The target was a DNA-binding protein, or possibly one domain of it: MAEIISSVTPWSDISMKSYQWLDECLQKQPSTEKEFQSAWQAYKYLICGKMYAYIGIDDRNGRPIITLKLEPAFSDMLRSKYEDIVPGYYMNKLHWSTVYLDGNVPQDVLADIVYASYKLVRSSLSKKVQQEILKK

The starting binder was a nanobody: QVQLVESGGGLVQPGGSLRLSCAASGSISSFFVVGWYRQAPGEQRESVASMTGGGRTYYADSVKGRFTISRDNAKNTVALQMNSLKPEDTAVYYCHATRLRDDRFYHYWGQGTQVTVSS

The predicted pose of the binder on its target:
Amino acid sequence: MAEIISSVTPWSDISMKSYQWLDECLQKQPSTEKEFQSAWQAYKYLICGKMYAYIGIDDRNGRPIITLKLEPAFSDMLRSKYEDIVPGYYMNKLHWSTVYLDGNVPQDVLADIVYASYKLVRSSLSKKVQQEILKK
Amino acid sequence: QVQLVESGGGLVQPGGSLRLSCAASGSISSFFVVGWYRQAPGEQRESVASMTGGGRTYYADSVKGRFTISRDNAKNTVALQMNSLKPEDTAVYYCHATRLRDDRFYHYWGQGTQVTVSS
């Protein structure tokens, strides 16, 4: 276990119930590991030690977010269509995008974004590891 | 390679104050999160206070209102001001930082500094 969970977790207990469907969508991606990070109060979703998404709070405005790694062209298209999708603030802005969860992005679009993010990061793993994951 | 070195620990009476400092060999503005953990004998290491790159802070319930985390990017330091200290705050305090590189989180720890609160 990488970190001890803080006694103050204002996001993890209350907010995750509102986004249980999204948490389930992420955890359905093969070999996904979920980890709570007390140091910045967010749930990370990783494959083989690489994070592809996290759910937390935007430090600047307090809004609930999911931040995901995405191909730049796909991310550009999403941001042109949805005002609630913005570049990631603390991440490489070319590759990371933030979706405001209290906004207007449809659930099925967000599910597509999750899958795209998962595939992108999975593709960065060795061919052997990818084959092991895909044997399911 | 990132090195973190703590200082400022010591013995203090209940109700007293201490200021811990952590010097980093790399730029602290590049870290995803910086902060402090503590570990008392026989206990698991626990998060005490942390600060994101954007300046949002988090505190354990047991220290809220008594401890304040701060950073100085120019001096490459992270500090923990500890006021109204109690015997239960006795522990080794560790500076901690995380960096995100190639989608992996890398964790860096100092060697720790002892804080003892007793009469």
């Amino acid at each position: 276990m990488a970190e001890i969970i803080s006694s103050v977790t204002p996001w993890s207990d209350i907010s995750m119930k509102s986004y249980q469907w999204l948490d389930e969508c992420l955890q359905k991606q093969p070999s996904t590991e979920k980890e709570f990070q007390s140091a910045w109060q967010a749930y990370k979703y990783l494959i083989c030690g690489k994070m592809y998404a996290y759910i937390g709070i935007d430090d600047r405005n307090g809004r609930p977010i999911i931040t995901l790694k995405l191909e730049p062209a796909f991310s550009d298209m999403l941001r042109s269509k949805y005002e609630d999708i913005v570049p990631g603030y603390y991440m490489n802005k070319l590759h990371w995008s933030t979706v405001y969860l209290d906004g207007n992005v449809p659930q099925d679009v967000l599910a597509d974004i999750v899958y795209a993010s998962y595939k992108l990061v999975r593709s960065s793993l060795s061919k052997k590891v990818q084959q092991e994951i895909l044997k399911k | 390679q990132v090195q973190l070195v703590e200082s400022g620990g010591g013995l203090v009476q209940p109700g007293g104050s201490l200021r811990l400092s952590c010097a980093a060999s790399g730029s602290i503005s590049s870290f995803f999160v910086v902060g402090w953990y503590r570990q008392a004998p026989g206990e698991q290491r626990e998060s005490v206070a942390s600060m994101t790159g954007g300046g949002r802070t988090y505190y354990a319930d047991s220290v809220k209102g008594r401890f304040t985390i701060s950073r100085d990017n120019a001096k490459n330091t992270v500090a923990l001001q500890m006021n109204s200290l109690k015997p239960e705050d006795t522990a080794v305090y560790y500076c901690h930082a995380t960096r995100l590189r190639d989608d992996r989180f890398y964790h860096y720890w100092g060697q720790g500094t002892q804080v003892t609160v007793s009469s």

In the starting model, the nanobody's CDR1 and CDR2 loops met target loop residues Ala39, Trp40, Asp59, Tyr90 and Met91, while CDR3 reached strands carrying Lys44, Lys50, Met51 and Lys69. Residues are numbered sequentially along each chain, without an antibody scheme. Every structure and outcome here reflects a computed view of the interface, and none was measured in a lab.

The first design put glutamine in place of Tyr58, a CDR2 residue that lay against the target's Ala39, Trp40 and Gln41 and hydrogen-bonded to the Trp40 backbone. The calculation strongly disfavored it. No reliable binding arrangement emerged, perhaps because glutamine lacks the ring's reach and broad surface.

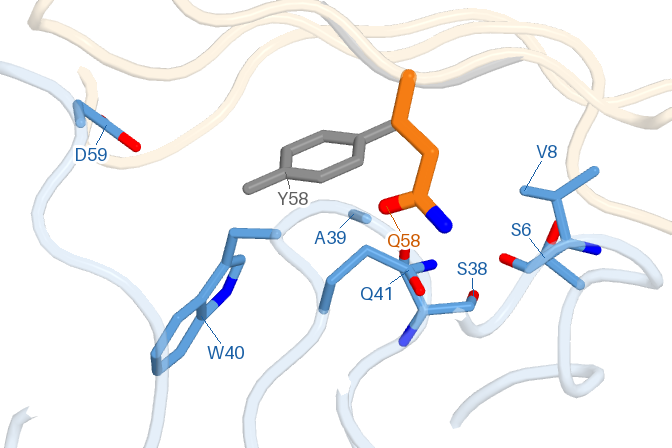
Glutamine (orange) in place of Tyr58 (gray), overlaid on the earlier pose, with target residues including Ala39, Trp40 and Gln41 in blue. The close-ups each come from a single predicted structure, whose polar contacts are dashed; some don't hold up in repeat predictions, and the text doesn't count them.

Next came isoleucine in place of Thr52, which touched and hydrogen-bonded to the target's Asp59. The modelled interaction got much weaker, and the nanobody's placement became uncertain. Isoleucine has no hydroxyl, so it probably left that carboxylate facing a greasy group.

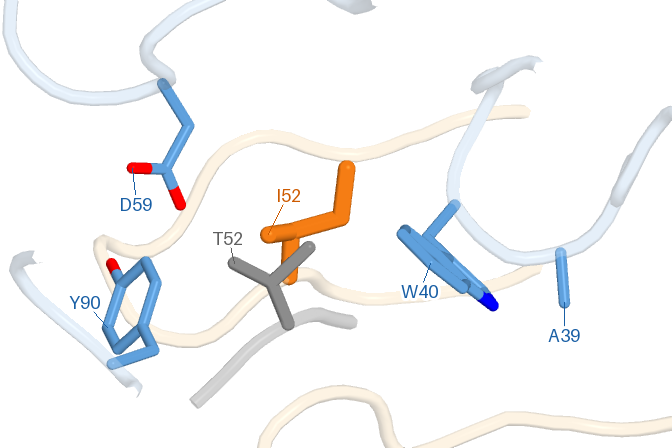
Isoleucine in place of Thr52, near target Trp40, Asp59 and Tyr90.

In CDR3, proline went in place of Arg104, which hydrogen-bonded to the backbone of target Cys48 and rested on Gly49 and the like-charged Lys50. This was predicted to weaken binding. The complex was poorly defined, but losing the hydrogen bond and constraining the loop may have outweighed any relief from charge repulsion.

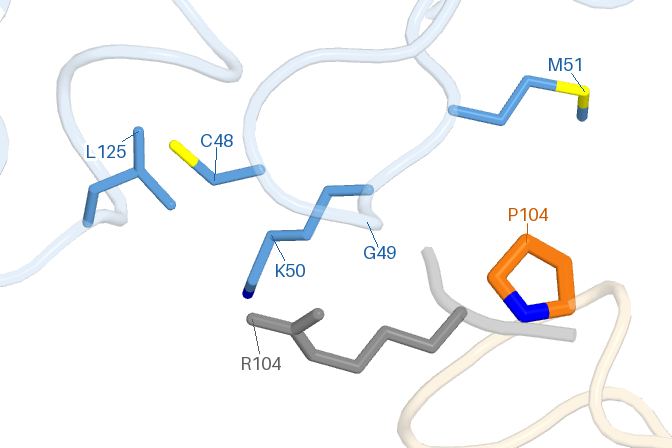
Proline in place of Arg104, overlaid on the earlier pose beside target Cys48, Gly49 and Lys50.

Tyrosine in place of Val33 changed a CDR1 residue that sat against the target's Ala39 and Trp40. The design was inferior by the score and had no dependable binding mode. The space there may have been too small for a ring.

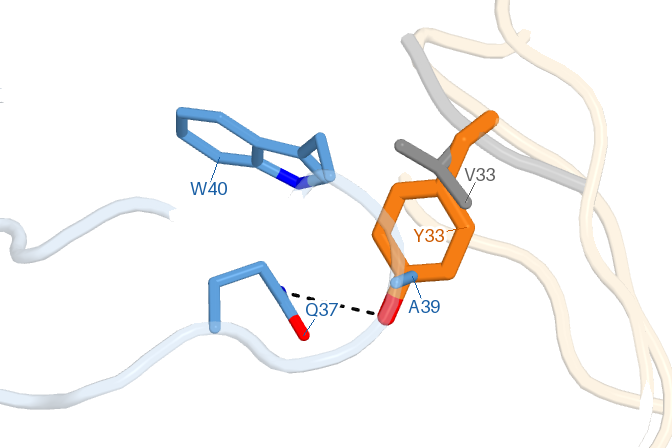
Tyrosine in place of Val33, with target Gln37, Ala39 and Trp40.

Histidine in place of Gly53 added a side chain where CDR2 only grazed the target's Tyr90. The prediction hardly moved. Histidine did lean on Tyr90, but the contact brought no evident benefit, and the starting sequence remained the best design so far.

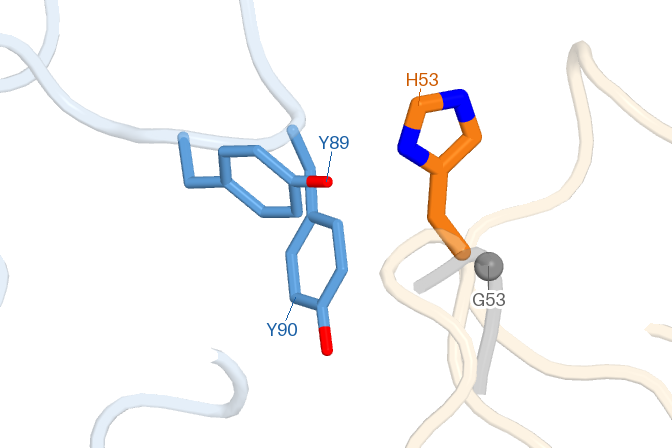
Histidine in place of Gly53, beside target Tyr89 and Tyr90.

Another design placed phenylalanine in place of Leu100, a CDR3 residue touching the target's Met91. It was strongly favored by the calculation and became the best design so far. The nanobody shifted, and the ring contacted target Met51 and Trp96 as well as Met91. Flexible methionines and a tryptophan are good neighbors for an aromatic ring, which probably filled this hydrophobic patch better than leucine had.

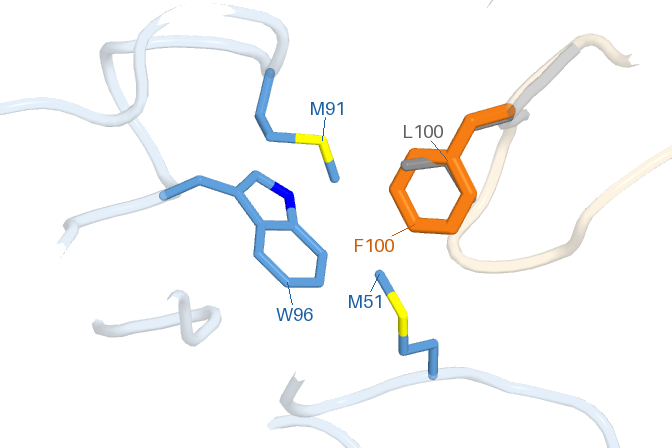
Phenylalanine in place of Leu100, with target Met51, Met91 and Trp96.

With Phe100 carried forward, glutamate was tried in place of Phe105, whose ring lay against target Trp40, Lys44 and Met51. Predicted binding weakened sharply, with no settled arrangement. Although glutamate can pair with lysine, it apparently could not replace a ring among largely nonpolar surfaces.

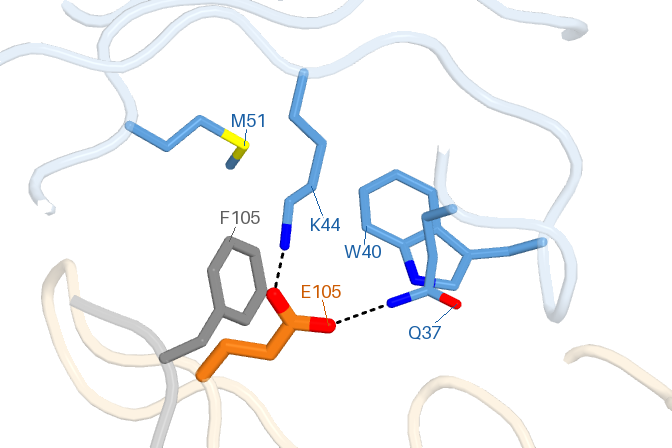
Glutamate in place of Phe105, with target Trp40, Lys44 and Met51.

Back in CDR2, methionine went in place of Gly54, whose backbone hydrogen-bonded to the target's Tyr90. The design was about level by the score and was not kept. Methionine lay against target Tyr89 and Tyr90, possibly trading the hydrogen bond for nonpolar contact of similar worth.

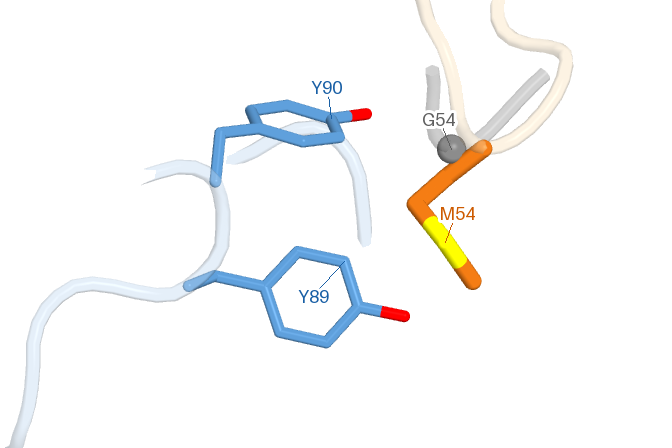
Methionine in place of Gly54, beside target Tyr89 and Tyr90.

Leucine in place of Gly54 altered the same backbone partner of target Tyr90. The calculation showed no real preference, so glycine stayed. Leucine touched target Tyr89 and Tyr90, and the latter also gained a contact from the binder's Phe32 and a hydrogen bond from its Thr52. These contacts did not explain why nothing improved.

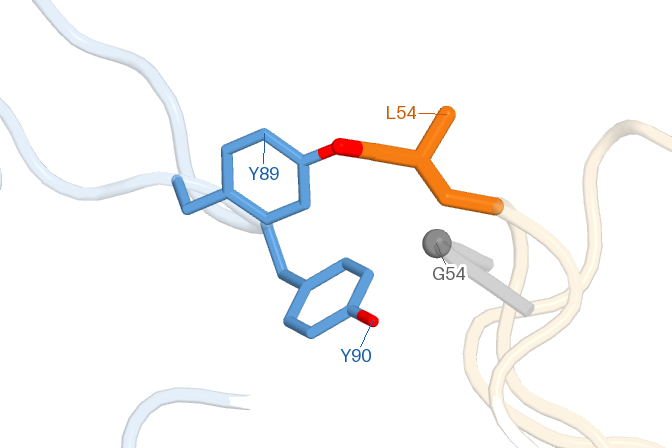
Leucine in place of Gly54, beside target Tyr89 and Tyr90.

Lysine in place of Phe100 changed the residue lying among target Met51, Met91 and Trp96. This design was far inferior by the score, and its docking was uncertain. Burying a charged amine in that nonpolar patch was probably costly.

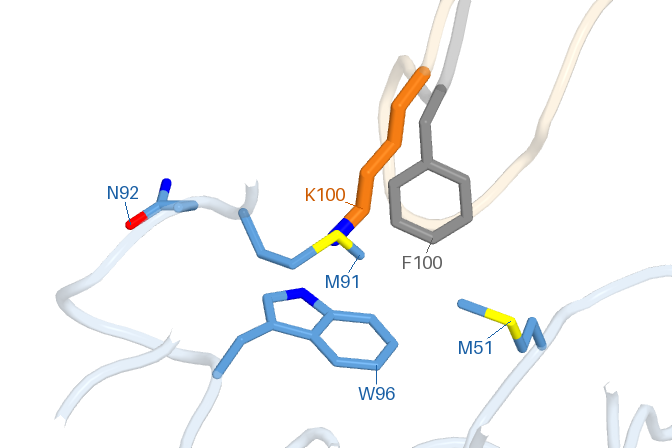
Lysine in place of Phe100, overlaid on the earlier pose with target Met51, Met91 and Trp96.

Arginine was then tried in place of Thr52, the hydrogen-bond partner of target Asp59. The modelled interaction got stronger, and Arg52 joined Phe100 in the best design so far. Arginine formed a salt bridge with Asp59 and lay along target Trp40 and Tyr90. Elsewhere, the binder's Phe32, Ser47 and Arg56 gained contacts with target Tyr90, Ser38 and Arg60, respectively. Unlike isoleucine, arginine offered the carboxylate a polar partner, and its opposite charge and longer reach likely gave it the edge over threonine.

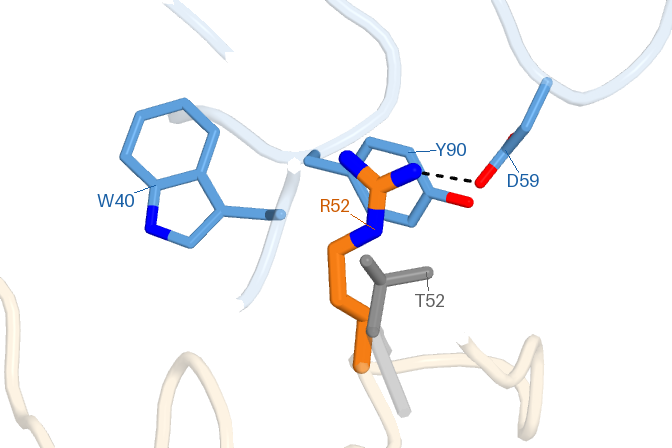
Arginine in place of Thr52, with target Trp40, Asp59 and Tyr90.

Histidine in place of Phe105 offered a different ring to target Trp40, Lys44 and Met51. The calculation heavily disfavored the mutation and could not place the nanobody reliably. A smaller, more polar ring seemed insufficient, suggesting, as glutamate had, that hydrophobic bulk mattered here.

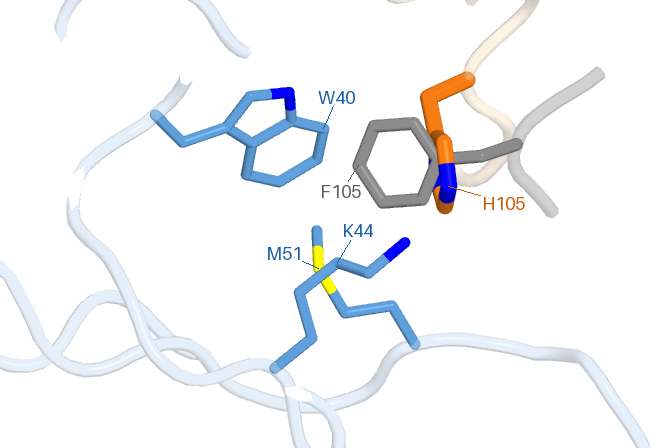
Histidine in place of Phe105, with target Trp40, Lys44 and Met51.

The next design had valine in place of Gly53, at the fringe of target Tyr90. It was predicted to weaken binding. Valine still only brushed Tyr90, so the contacts gave no explanation. Since histidine had been tolerated in an earlier background, valine's branching close to the backbone may have strained the loop.

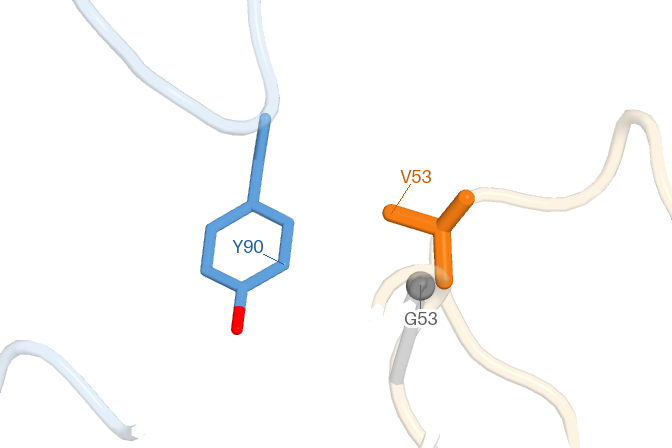
Valine in place of Gly53 near target Tyr90, with the earlier binder overlaid on the new pose.

Glutamine in place of His107 changed a CDR3 residue in only glancing contact with target Gln37. By the score, the result was inferior. Glutamine found no consistent partner on the target, and the binder's Phe32 lost its contact with target Tyr90, hinting that histidine helped position the neighboring loops.

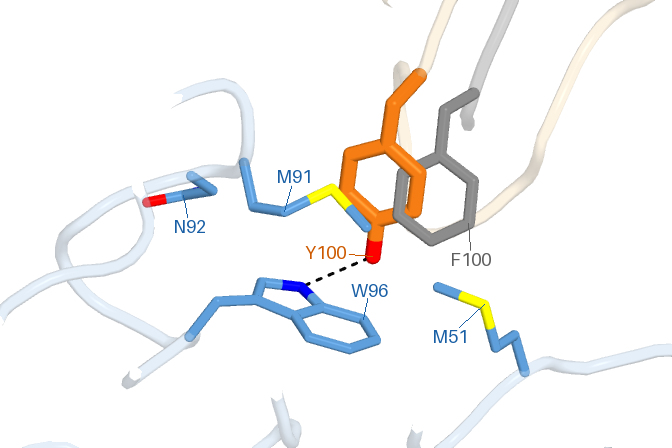
Tyrosine in place of Phe100, with target Met51, Met91 and Trp96.

That histidine mutation came after two designs at position 100, both also made from the binder carrying Arg52 and Phe100. The earlier one put tyrosine in place of Phe100, against target Met51, Met91 and Trp96. The modelled interaction got much weaker and the complex became ill-defined. Tyrosine adds only a hydroxyl, so the patch probably lacked either room or a partner for it.

The other put aspartate in place of Phe100, facing the same target residues. It was strongly disfavored by the calculation, with no trustworthy placement. Short and charged, aspartate presumably could neither fill the patch nor tolerate burial.

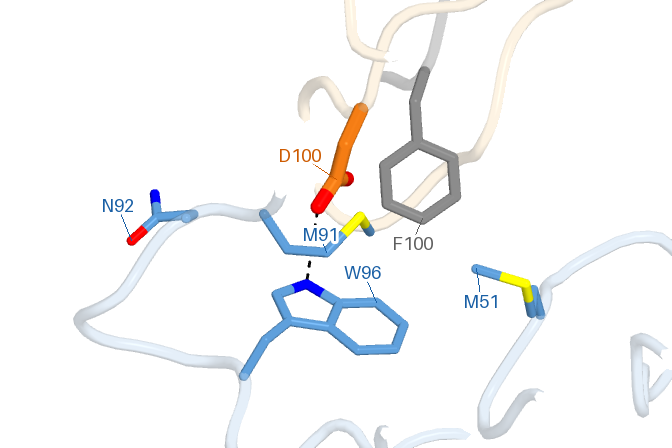
Aspartate in place of Phe100, with target Met51, Met91 and Trp96.

Neither was kept, and nor was glutamine in place of His107.

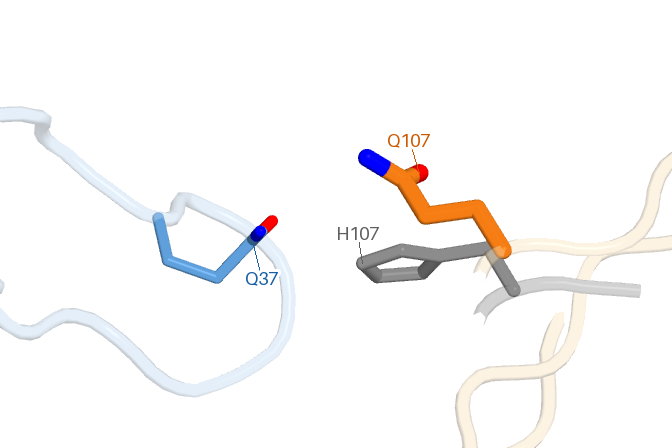
Glutamine in place of His107, near target Gln37.

Glutamine then went in place of Thr98, a CDR3 residue with no consistent target contact. The calculation favored it, making this the best design so far. The new side chain hydrogen-bonded to target Trp40, probably because its longer amide could span a gap that threonine could not.

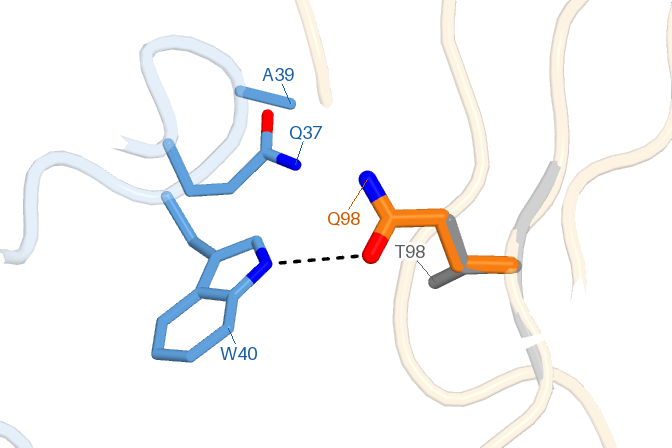
Glutamine in place of Thr98, with target Gln37, Ala39 and Trp40.

With Gln98 retained, asparagine was tried in place of Asp103, which touched target Lys50, formed a salt bridge with Lys69 and shared a backbone hydrogen bond with Met51. Predicted binding weakened. Asparagine kept the packing and backbone pairing, and hydrogen-bonded to Lys69 and the Met51 backbone, but these neutral bonds apparently did not repay the lost salt bridge.

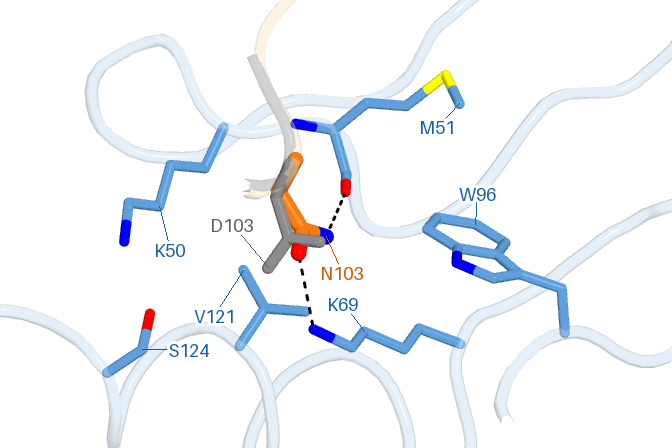
Asparagine in place of Asp103, with target Lys50, Met51 and Lys69.

The best design overall carried Arg52, Gln98 and Phe100, had a confidently predicted interface, and was far superior to the start by the score: QVQLVESGGGLVQPGGSLRLSCAASGSISSFFVVGWYRQAPGEQRESVASMRGGGRTYYADSVKGRFTISRDNAKNTVALQMNSLKPEDTAVYYCHAQRFRDDRFYHYWGQGTQVTVSS

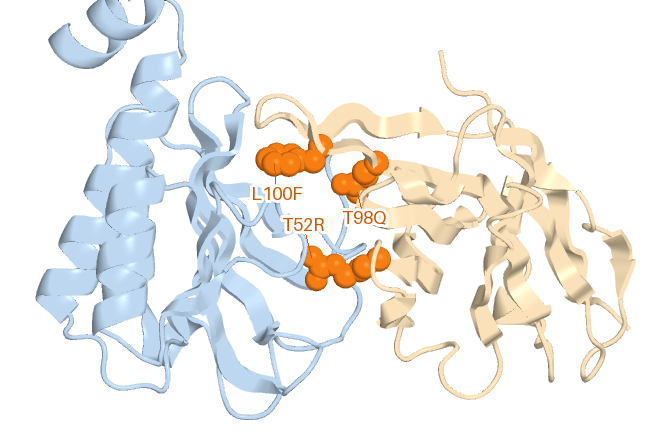
The final complex, with the target pale blue, the binder pale orange and the mutated side chains as orange spheres.

The predictions favored a binder with phenylalanines at 100 and 105, the first among target Met51, Met91 and Trp96, the second against Trp40, Lys44 and Met51. Around them, they favored matched polar groups: binder Arg52 for target Asp59, Asp103 for target Lys69, and Gln98 for target Trp40. The binder's Val33, Tyr58, Arg104 and His107 were each preferred to the one alternative tried, while side chains added at 53 or 54 gained nothing. Most disfavored were charged or more polar replacements for either phenylalanine, even tyrosine at 100, along with nonpolar isoleucine at 52 and loss of the ring at 58.